Scientist: The target is a protein from bony vertebrates containing a U2A'/phosphoprotein 32 family A C-terminal domain. Its sequence is: HTALVRELSQQGAQDLPEPSYKIPVIENLGATLDQFDAIDFSDNEIRKLDGFPLLRRLKTLLMNNNRICRIGENLEQALPSLTELILTNNNIAELGELDPLSSIKSLTYLSVLRNPVTNKKHYRLYLIHKVPQVRVLDFQKVKLKLQSRGWPANRQKENWAFPRGRGGN

The starting design, a 69-residue minibinder, is: MEEIKLTFFFKKNKDGTFNLEIKDENGKLRFKAKVRPTSDSPNPRDIILEILEIYKKFFGEPEIIILIE

Folding the sequences together gives this model.
Amino acid sequence: HTALVRELSQQGAQDLPEPSYKIPVIENLGATLDQFDAIDFSDNEIRKLDGFPLLRRLKTLLMNNNRICRIGENLEQALPSLTELILTNNNIAELGELDPLSSIKSLTYLSVLRNPVTNKKHYRLYLIHKVPQVRVLDFQKVKLKLQSRGWPANRQKENWAFPRGRGGN
Amino acid sequence: MEEIKLTFFFKKNKDGTFNLEIKDENGKLRFKAKVRPTSDSPNPRDIILEILEIYKKFFGEPEIIILIE
């Protein structure tokens, strides 16, 4: 196994290490830290899919078995090349919480399996309409005729459920 | 946040990916990650620093950082 050199810092009123170890490196490392095309953060206690630094090369993000209940509105700004997002077994409960994914134009593979939201009426049609760039949803290919359907006009605002696309064929 | 010592465990896998675990001084697992670098010759220090920056975004800035293998 690889051993890495470590540094310990003491806290309190003592002298601190030179600022050059952290502050300049952090400001300069933003672009140089963008070095991954896949990240797996599965099995953590993450509650929001938000707060990422700019990861221009990241294509695959696995977030299985977390506690995610909310997705950041501007996630595409941090993850502009994101192609595969796997959120299996999280806590997303409402269809509207998935709306921010529409802005990630490169998103092709998406799983939201084992989230409460999958039990909502019209869940699959909602996502196919909201995030039309997704070609594989919940490990099942999206059929082209479902993507071409429009929304039926008889939707009830107070009882939001995305109407079934059958009527809108 | 109180002063917390964190230990980073870092392992290169046969497929070129890297596993990283962050444990506190009691051995409790605080965070785990697997990453695939875009470079064929990634610098382990840079991998750890980037994961630490992402960790800070989720869990805030730690008071003390300790790195071990």
């Amino acid at each position: 196994h690889t051993a890495l050199v470590r540094e310990l810092s003491q806290q309190g009123a003592q002298d601190l290490p030179e600022p050059s170890y952290k502050i300049p490196v952090i400001e300069n490392l933003g672009a140089t830290l963008d070095q991954f095309d896949a990240i797996d953060f599965s099995d953590n206690e993450i509650r929001k899919l938000d707060g990422f630094p700019l990861l221009r090369r990241l294509k695959t993000l696995l977030m299985n078995n977390n506690r995610i209940c909310r997705i950041g509105e501007n996630l595409e700004q941090a993850l502009p090349s994101l192609t595969e997002l796997i959120l299996t077994n999280n806590n997303i409960a409402e269809l509207g919480e998935l709306d921010p994914l529409s802005s990630i134009k490169s998103l092709t593979y998406l799983s939201v399996l084992r989230n409460p939201v999958t039990n909502k009426k019209h869940y699959r049609l909602y996502l196919i309409h909201k995030v039309p760039q997704v070609r594989v949803l919940d490990f099942q290919k999206v059929k082209l005729k479902l993507q071409s359907r429009g929304w039926p006009a008889n939707r009830q605002k107070e009882n939001w459920a995305f109407p079934r696309g059958r009527g809108g064929n | 946040m109180e002063e917390i010592k964190l230990t980073f465990f870092f392992k290169k896998n046969k497929d070129g990916t890297f596993n990283l675990e962050i444990k506190d001084e009691n051995g409790k697992l605080r965070f785990k990650a697997k990453v695939r670098p875009t470079s064929d010759s990634p610098n382990p220090r840079d991998i750890i620093l980037e994961i630490l920056e992402i960790y800070k975004k989720f869990f805030g800035e730690p008071e003390i950082i300790i790195l071990i293998e």

Where does it sit?

Colleague: The binder's third strand pairs with the target's strand from Asp37 to Asp40, while its helix covers a hydrophobic patch that includes target Phe36, Phe41, Ile46, Phe52 and Pro53. All structures and outcomes here are computed predictions, plausible but unconfirmed by experiment. Each variant is made from and compared with the template, meaning the best design so far.

Scientist: Binder Ile54, on the helix, rests against target Phe41 and Pro53. How does I54F change affinity?

Colleague: It is predicted to lower it sharply. No reliable binding arrangement emerges, so I can only infer that the rigid ring is too bulky here.

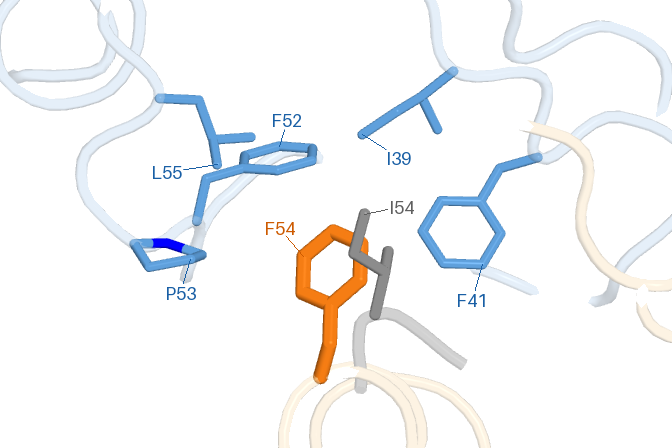
I54F is shown with the old side chain in gray, the new one in orange, and target Ile39, Phe41, Phe52, Pro53 and Leu55 in blue. Dashes in these pictures mark polar contacts in a single prediction; the discussion ignores those that don't recur across predictions.

Scientist: The binder's helix residue Ile47 touches target Phe36, while its loop residue Glu63 has no lasting contact. Is binding gained or reduced with I47Y plus E63H?

Colleague: Greatly reduced, in the prediction. Tyr47 meets target Gln35 instead, and His63 grazes the target's N-terminus. The binder shifts, and its Lys32 loses a salt bridge to target Asp43. Tyrosine may fit poorly against Phe36, but either mutation could be responsible.

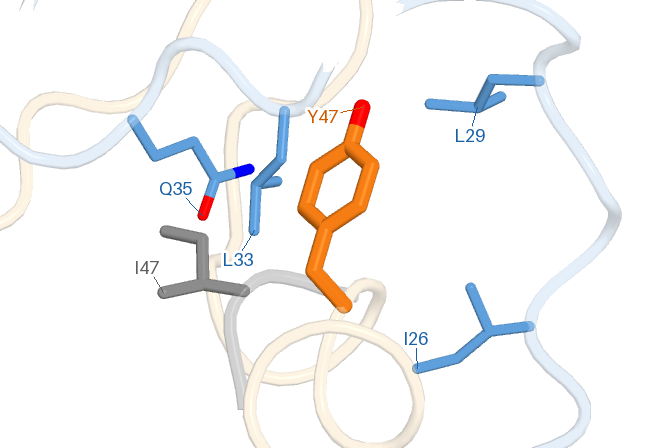
I47Y appears near target Ile26, Leu29, Leu33 and Gln35, with the old binder overlaid on the new pose.

Scientist: That Lys32, on the third strand, also makes a backbone hydrogen bond to target Asn44. Binder Ile68, in the tail, brushes target Arg6. With K32M and I68K, would the complex be more or less stable?

Colleague: Much less stable, as modelled, with no convincing placement. Methionine cannot form the salt bridge, which may matter, though its effect isn't separated from that of I68K.

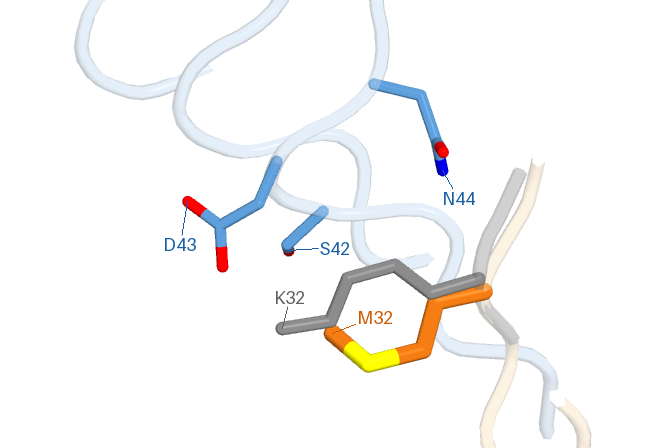
K32M is overlaid on the earlier pose beside target Ser42, Asp43 and Asn44.

Scientist: On the binder's helix, Glu53 skims target Ile26, and Ile54 still meets target Phe41 and Pro53. Does E53Y with I54Q help, hurt or do neither?

Colleague: It is predicted to hurt badly, so the starting design remains the template. The complex is too uncertain for contacts to show which mutation matters.

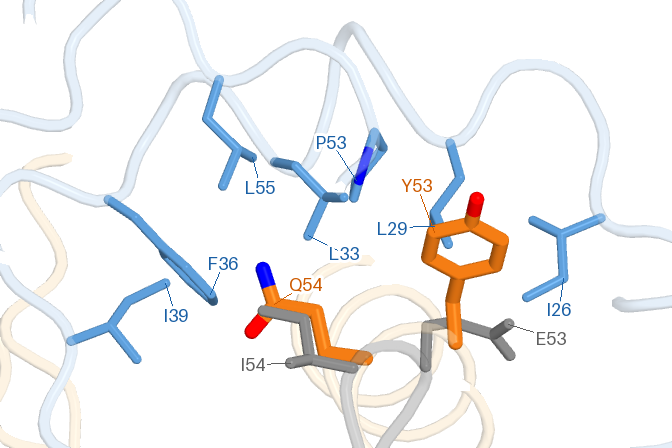
E53Y and I54Q are shown with target residues including Ile26, Leu33, Phe36 and Pro53.

Scientist: Binder Leu67, on the fourth strand, leans on target Arg6, and binder Glu69, at the chain's end, has no regular partner. Is the L67E, E69Q variant worse at binding?

Colleague: No, predicted binding is comparable, and the template stays. The binder shifts and neither new residue holds a contact, suggesting that leucine's contact with Arg6 is dispensable.

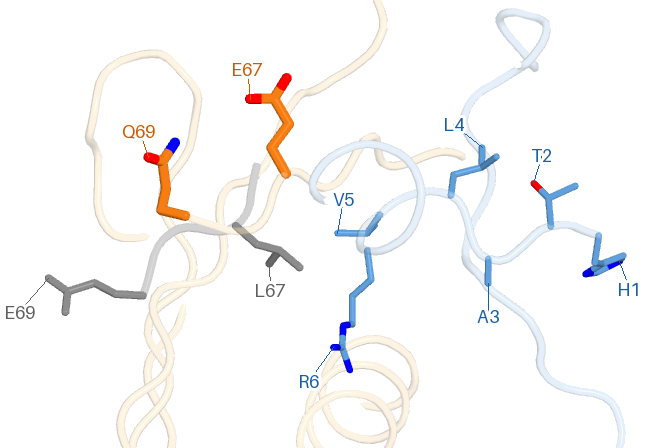
L67E and E69Q appear beside target His1 through Arg6.

Scientist: I'm worried that L67I, replacing that same leucine, might wreck binding. Should I be?

Colleague: No, it is predicted to enhance it, and this variant becomes the template. The binder repositions, with Ile67 making no persistent contact, so contacts don't explain the gain. Perhaps a beta-branched side chain suits the strand.

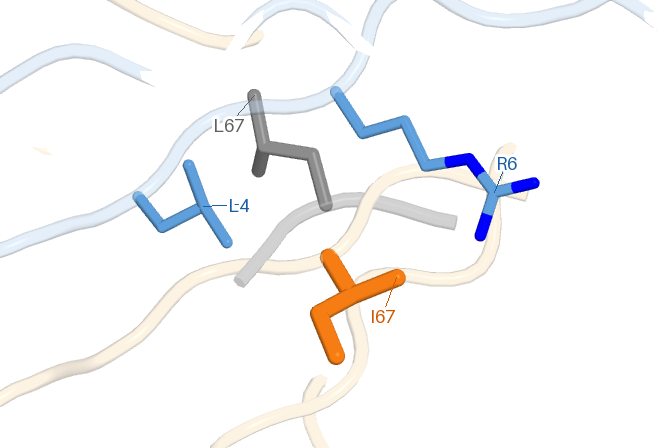
L67I appears near target Leu4 and Arg6, with the old binder overlaid on the new pose.

Scientist: Binder Phe58, on the helix, nestles among target Phe41, Ile46 and Phe52. Binder Glu3, in a loop, has no settled contact. How does E3Q with F58R change affinity?

Colleague: Predicted affinity falls steeply, and no dependable pose remains. Putting a charge among hydrophobic side chains is the likely problem, although E3Q can't be excluded.

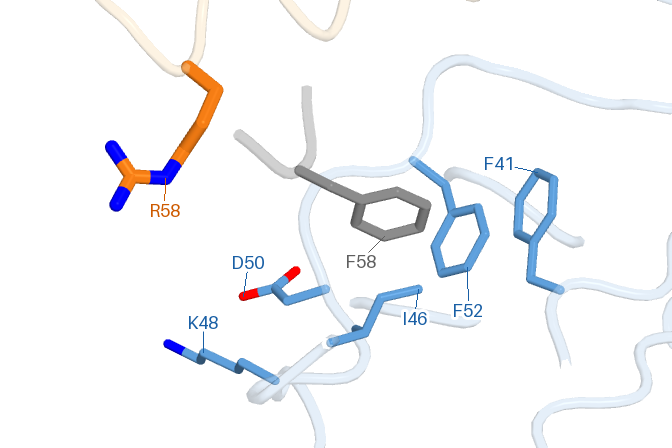
F58R is overlaid on the earlier pose among target Phe41, Ile46, Lys48, Asp50 and Phe52.

Scientist: Binder Glu50, also on the helix, touches target Leu33, Gln35 and Phe36, and hydrogen-bonds to Gln35. Is binding gained or reduced with E50F?

Colleague: Gained, by the prediction, so E50F joins the template. Phe50 contacts target Leu33, Phe36, Ile39, Phe41, Pro53 and Leu55. As the binder adjusts, its Asp46 gains a hydrogen bond to target Gln35 and its Ile51 leaves target Phe36. A ring probably covers this greasy surface better than a carboxylate, which is costly to strip of water.

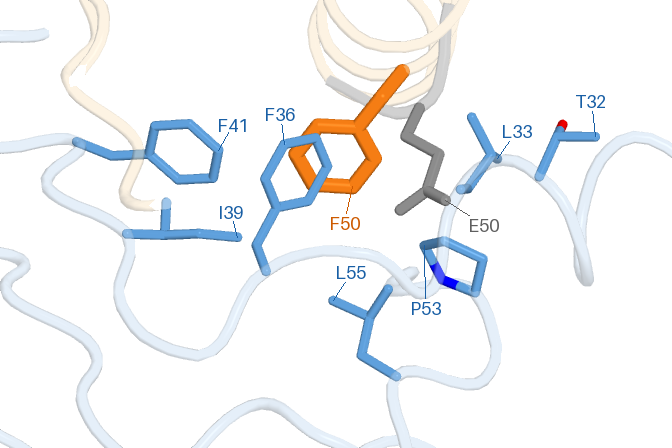
E50F is shown with target residues including Leu33, Phe36, Ile39, Phe41, Pro53 and Leu55.

Scientist: Binder Val35, on the third strand, sits against target Phe36 and Ile39. Would V35A make the complex more or less stable?

Colleague: Far less stable, as computed. Ala35 keeps Phe36 but loses Ile39. Binder Ile47 also comes off target Phe36, and binder Asp46 loses its new hydrogen bond. Valine's branches probably fill space that keeps both strand and helix seated.

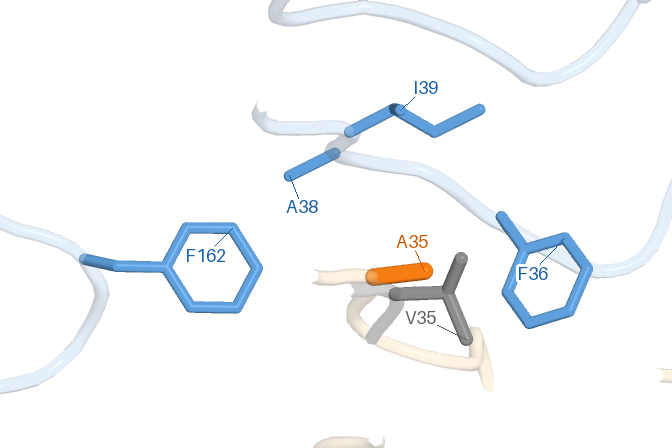
V35A appears with target Phe36, Ala38, Ile39 and Phe162.

Scientist: Binder Ile54 now touches target Phe41 and Phe52, while binder Ile68 has no consistent contact. How do you rate I54Q with I68V?

Colleague: The pair is predicted to help, and both enter the template. Gln54 keeps the same partners, and Val68 stays unengaged. Binder Phe50 leaves target Leu33, and binder Asp46 loses its hydrogen bond to target Gln35 while approaching the like-charged target Asp34. None of that explains the gain, and neither mutation can be credited alone. I54Q fares badly alongside E53Y in the starting design, so context appears to matter.

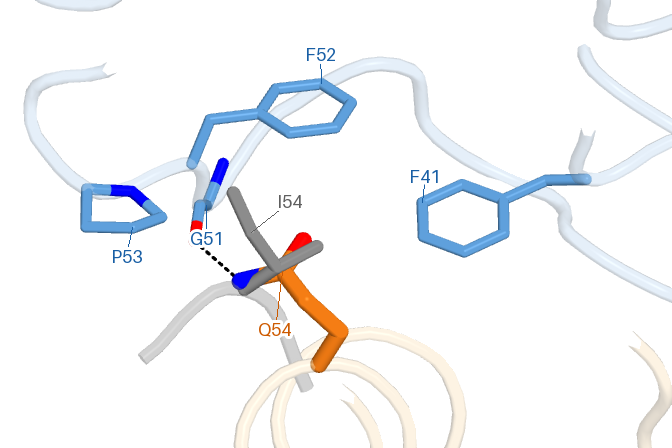
I54Q is shown beside target Phe41, Gly51, Phe52 and Pro53.

Scientist: The binder's loop residue Glu63 now just reaches target Gln10. Is the E63N variant worse at binding than the template?

Colleague: No, they're predicted to be comparable, so it isn't kept. Asn63 grazes target Thr2, and binder Arg36 loses its contacts with target Arg164 as the pose moves. Position 63 looks peripheral.

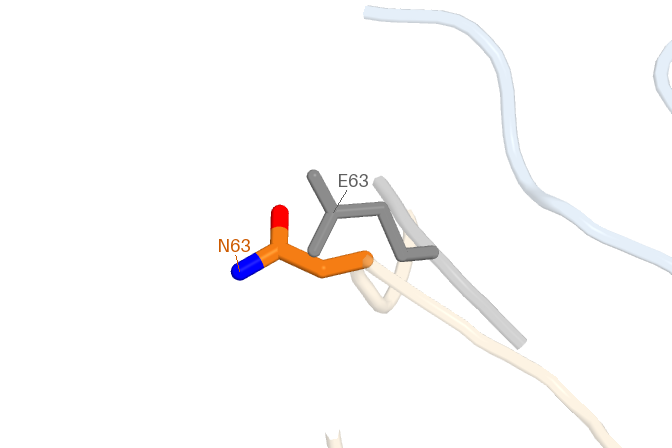
E63N is shown with the old binder overlaid on the new pose and no target residue near enough to draw.

Scientist: Binder Lys32 still pairs with target Asp43. Should I worry about K32R?

Colleague: No, it seems to leave modelled binding alone, and lysine stays. Arg32 forms a salt bridge with target Asp40 instead, hydrogen-bonds to the backbone of target Ser42, and keeps the backbone bond to target Asn44. One charge pair apparently substitutes for the other.

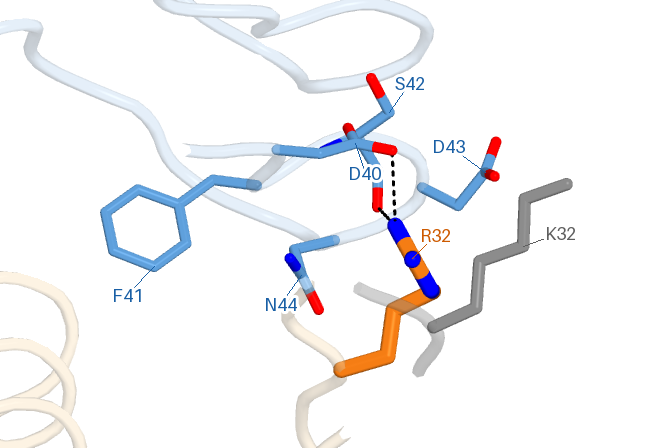
K32R appears alongside target Asp40 through Asn44.

Scientist: Binder Phe59, on the helix, lies against target Glu45 and Ile46. What does F59W do to affinity?

Colleague: It is expected to lower it. Trp59 holds no stable contact, and binder Gln54 and Phe58 both lose target Phe52, although binder Phe50 regains target Leu33. The larger ring may unseat this end of the helix.

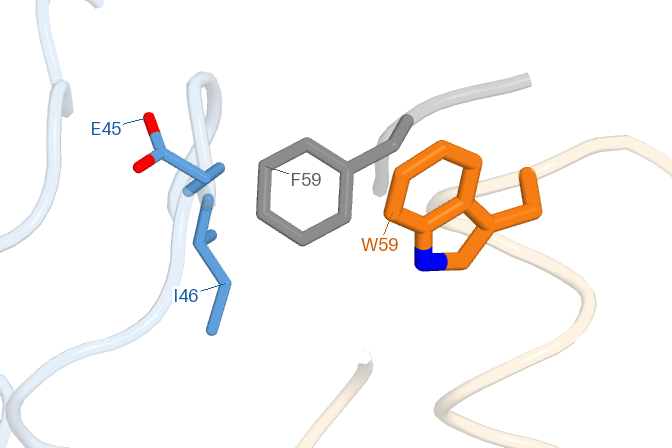
F59W is shown near target Glu45 and Ile46.

Scientist: Binder Pro37, on the third strand, touches target Phe36, and binder Phe58 meets target Phe41, Ile46 and Phe52. Is binding gained or reduced with P37V plus F58W?

Colleague: Neither; predicted binding is about unchanged, and the template stands. Both keep their partners. Val37 adds target Gln35, while Trp58 adds target Met63 and hydrogen bonds to the backbone of target Lys48 and Asp50. However, binder Thr17, Lys34 and Arg36 lose target Phe162, so gains and losses may cancel.

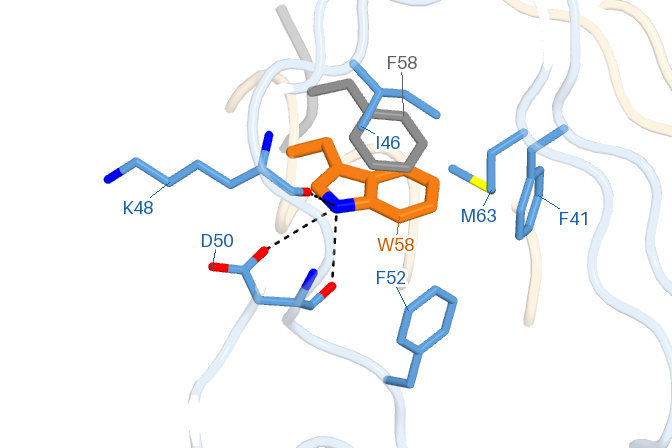
F58W appears among target Phe41, Ile46, Lys48, Asp50, Phe52 and Met63.

Scientist: Binder Thr38, in a loop, touches target Gln35, Phe36, Asp37 and Arg57. Both its backbone and its hydroxyl hydrogen-bond to Gln35's backbone. Would T38V make the complex more or less stable?

Colleague: About equally stable in the prediction, so threonine stays. Val38 keeps the packing and the backbone bond, suggesting that shape matters more here than the hydroxyl.

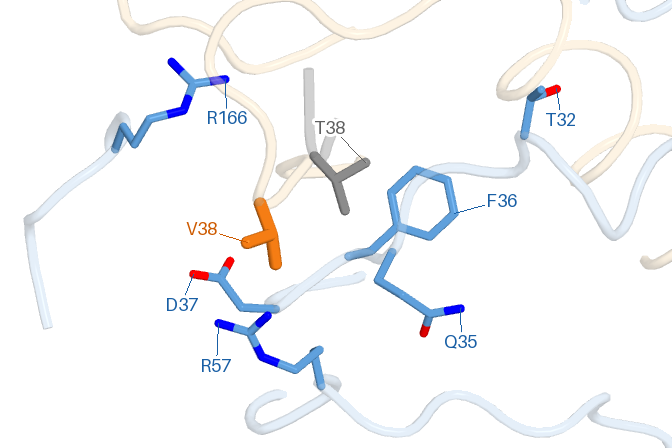
T38V is shown with target residues including Gln35, Phe36, Asp37 and Arg57.

Scientist: The binder's helix residue Arg45 has no regular partner, and its loop residue Ile64 brushes target Leu8. Is R45E with I64L helpful, harmful or neutral?

Colleague: Neutral, as modelled, and neither is kept. Glu45 skims target Leu4 and Glu7, Leu64 has no lasting contact, and the shifted binder loses packing against target Phe162. Both positions seem marginal to the interface.

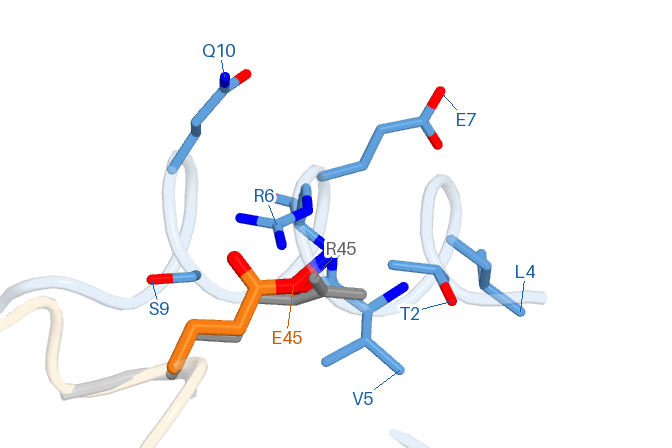
R45E appears near target residues including Leu4, Arg6 and Glu7, with the old binder overlaid on the new pose.

Scientist: With only that unengaged arginine changed, is the R45E variant worse at binding?

Colleague: No, it is predicted to be comparable, and the template holds. Glu45 finds no consistent partner, and binder Gln54 slips off target Phe52. The charge at position 45 appears unimportant.

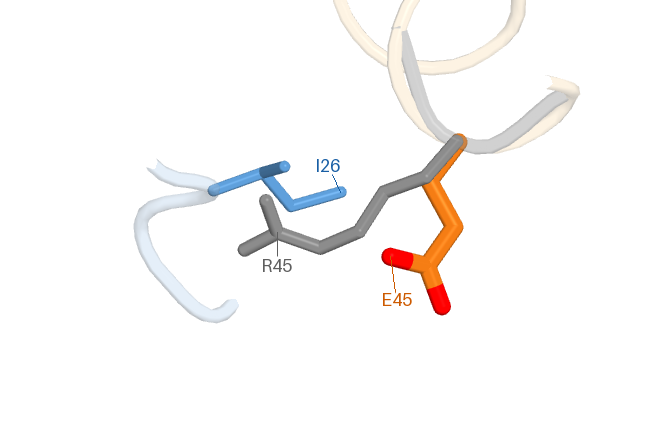
R45E alone appears near target Ile26, with the old binder overlaid on the new pose.

Scientist: Binder Ile67, on the fourth strand, makes no persistent contact. Might I67E wreck binding?

Colleague: No, computed binding is much the same, so isoleucine stays. Glu67 only grazes target Leu4 through Glu7, while binder Thr7, Phe50 and Glu53 pick up target Arg6, Leu33 and Leu29, respectively. Beta-branching therefore doesn't seem essential here.

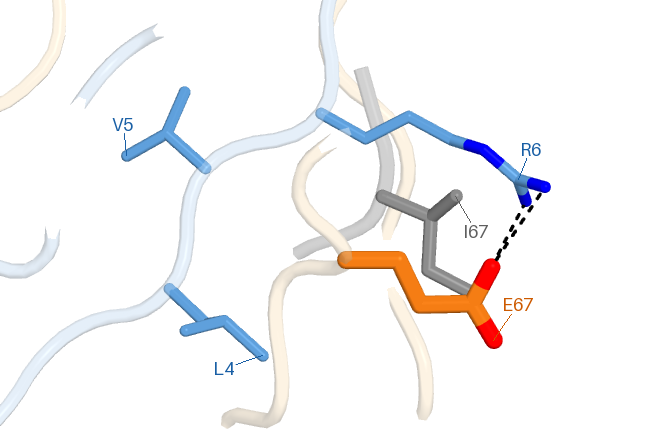
I67E appears near target Leu4, Val5 and Arg6, with the old binder overlaid on the new pose.

Scientist: Which design comes out best overall?

Colleague: The one carrying E50F, I54Q, L67I and I68V. It is predicted to bind far better than the start, with a confidently modelled interface. Its sequence is: MEEIKLTFFFKKNKDGTFNLEIKDENGKLRFKAKVRPTSDSPNPRDIILFILEQYKKFFGEPEIIIIVE

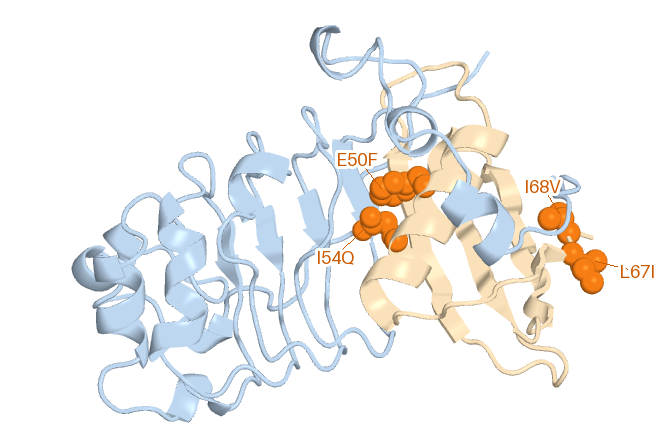
The whole final complex shows the target in pale blue and the binder in pale orange, with side chains changed from the start as orange spheres.

Scientist: So what does this target want from a binder?

Colleague: The predictions favor a paired strand beside a helix that covers the target's hydrophobic patch. On the binder's strand, they favor valine at 35 to reach target Phe36 and Ile39, and lysine or arginine at 32 to meet a target aspartate. Binder Lys34 and Arg36 supply backbone pairing, though neither is varied, and either threonine or valine suits position 38.

On the binder's helix, they favor phenylalanine at 50, an aromatic ring at 58, and phenylalanine over tryptophan at 59. Isoleucine remains the safer choice at 47, and glutamine fits at 54, at least in the final design. Binder positions 45, 63 and 67 appear more tolerant.

The predictions argue against shrinking binder Val35 or putting phenylalanine at 54. Less certainly, because the evidence comes from paired mutations, they also discourage tyrosine at 47 or 53, removing the positive charge at 32, and burying one at 58.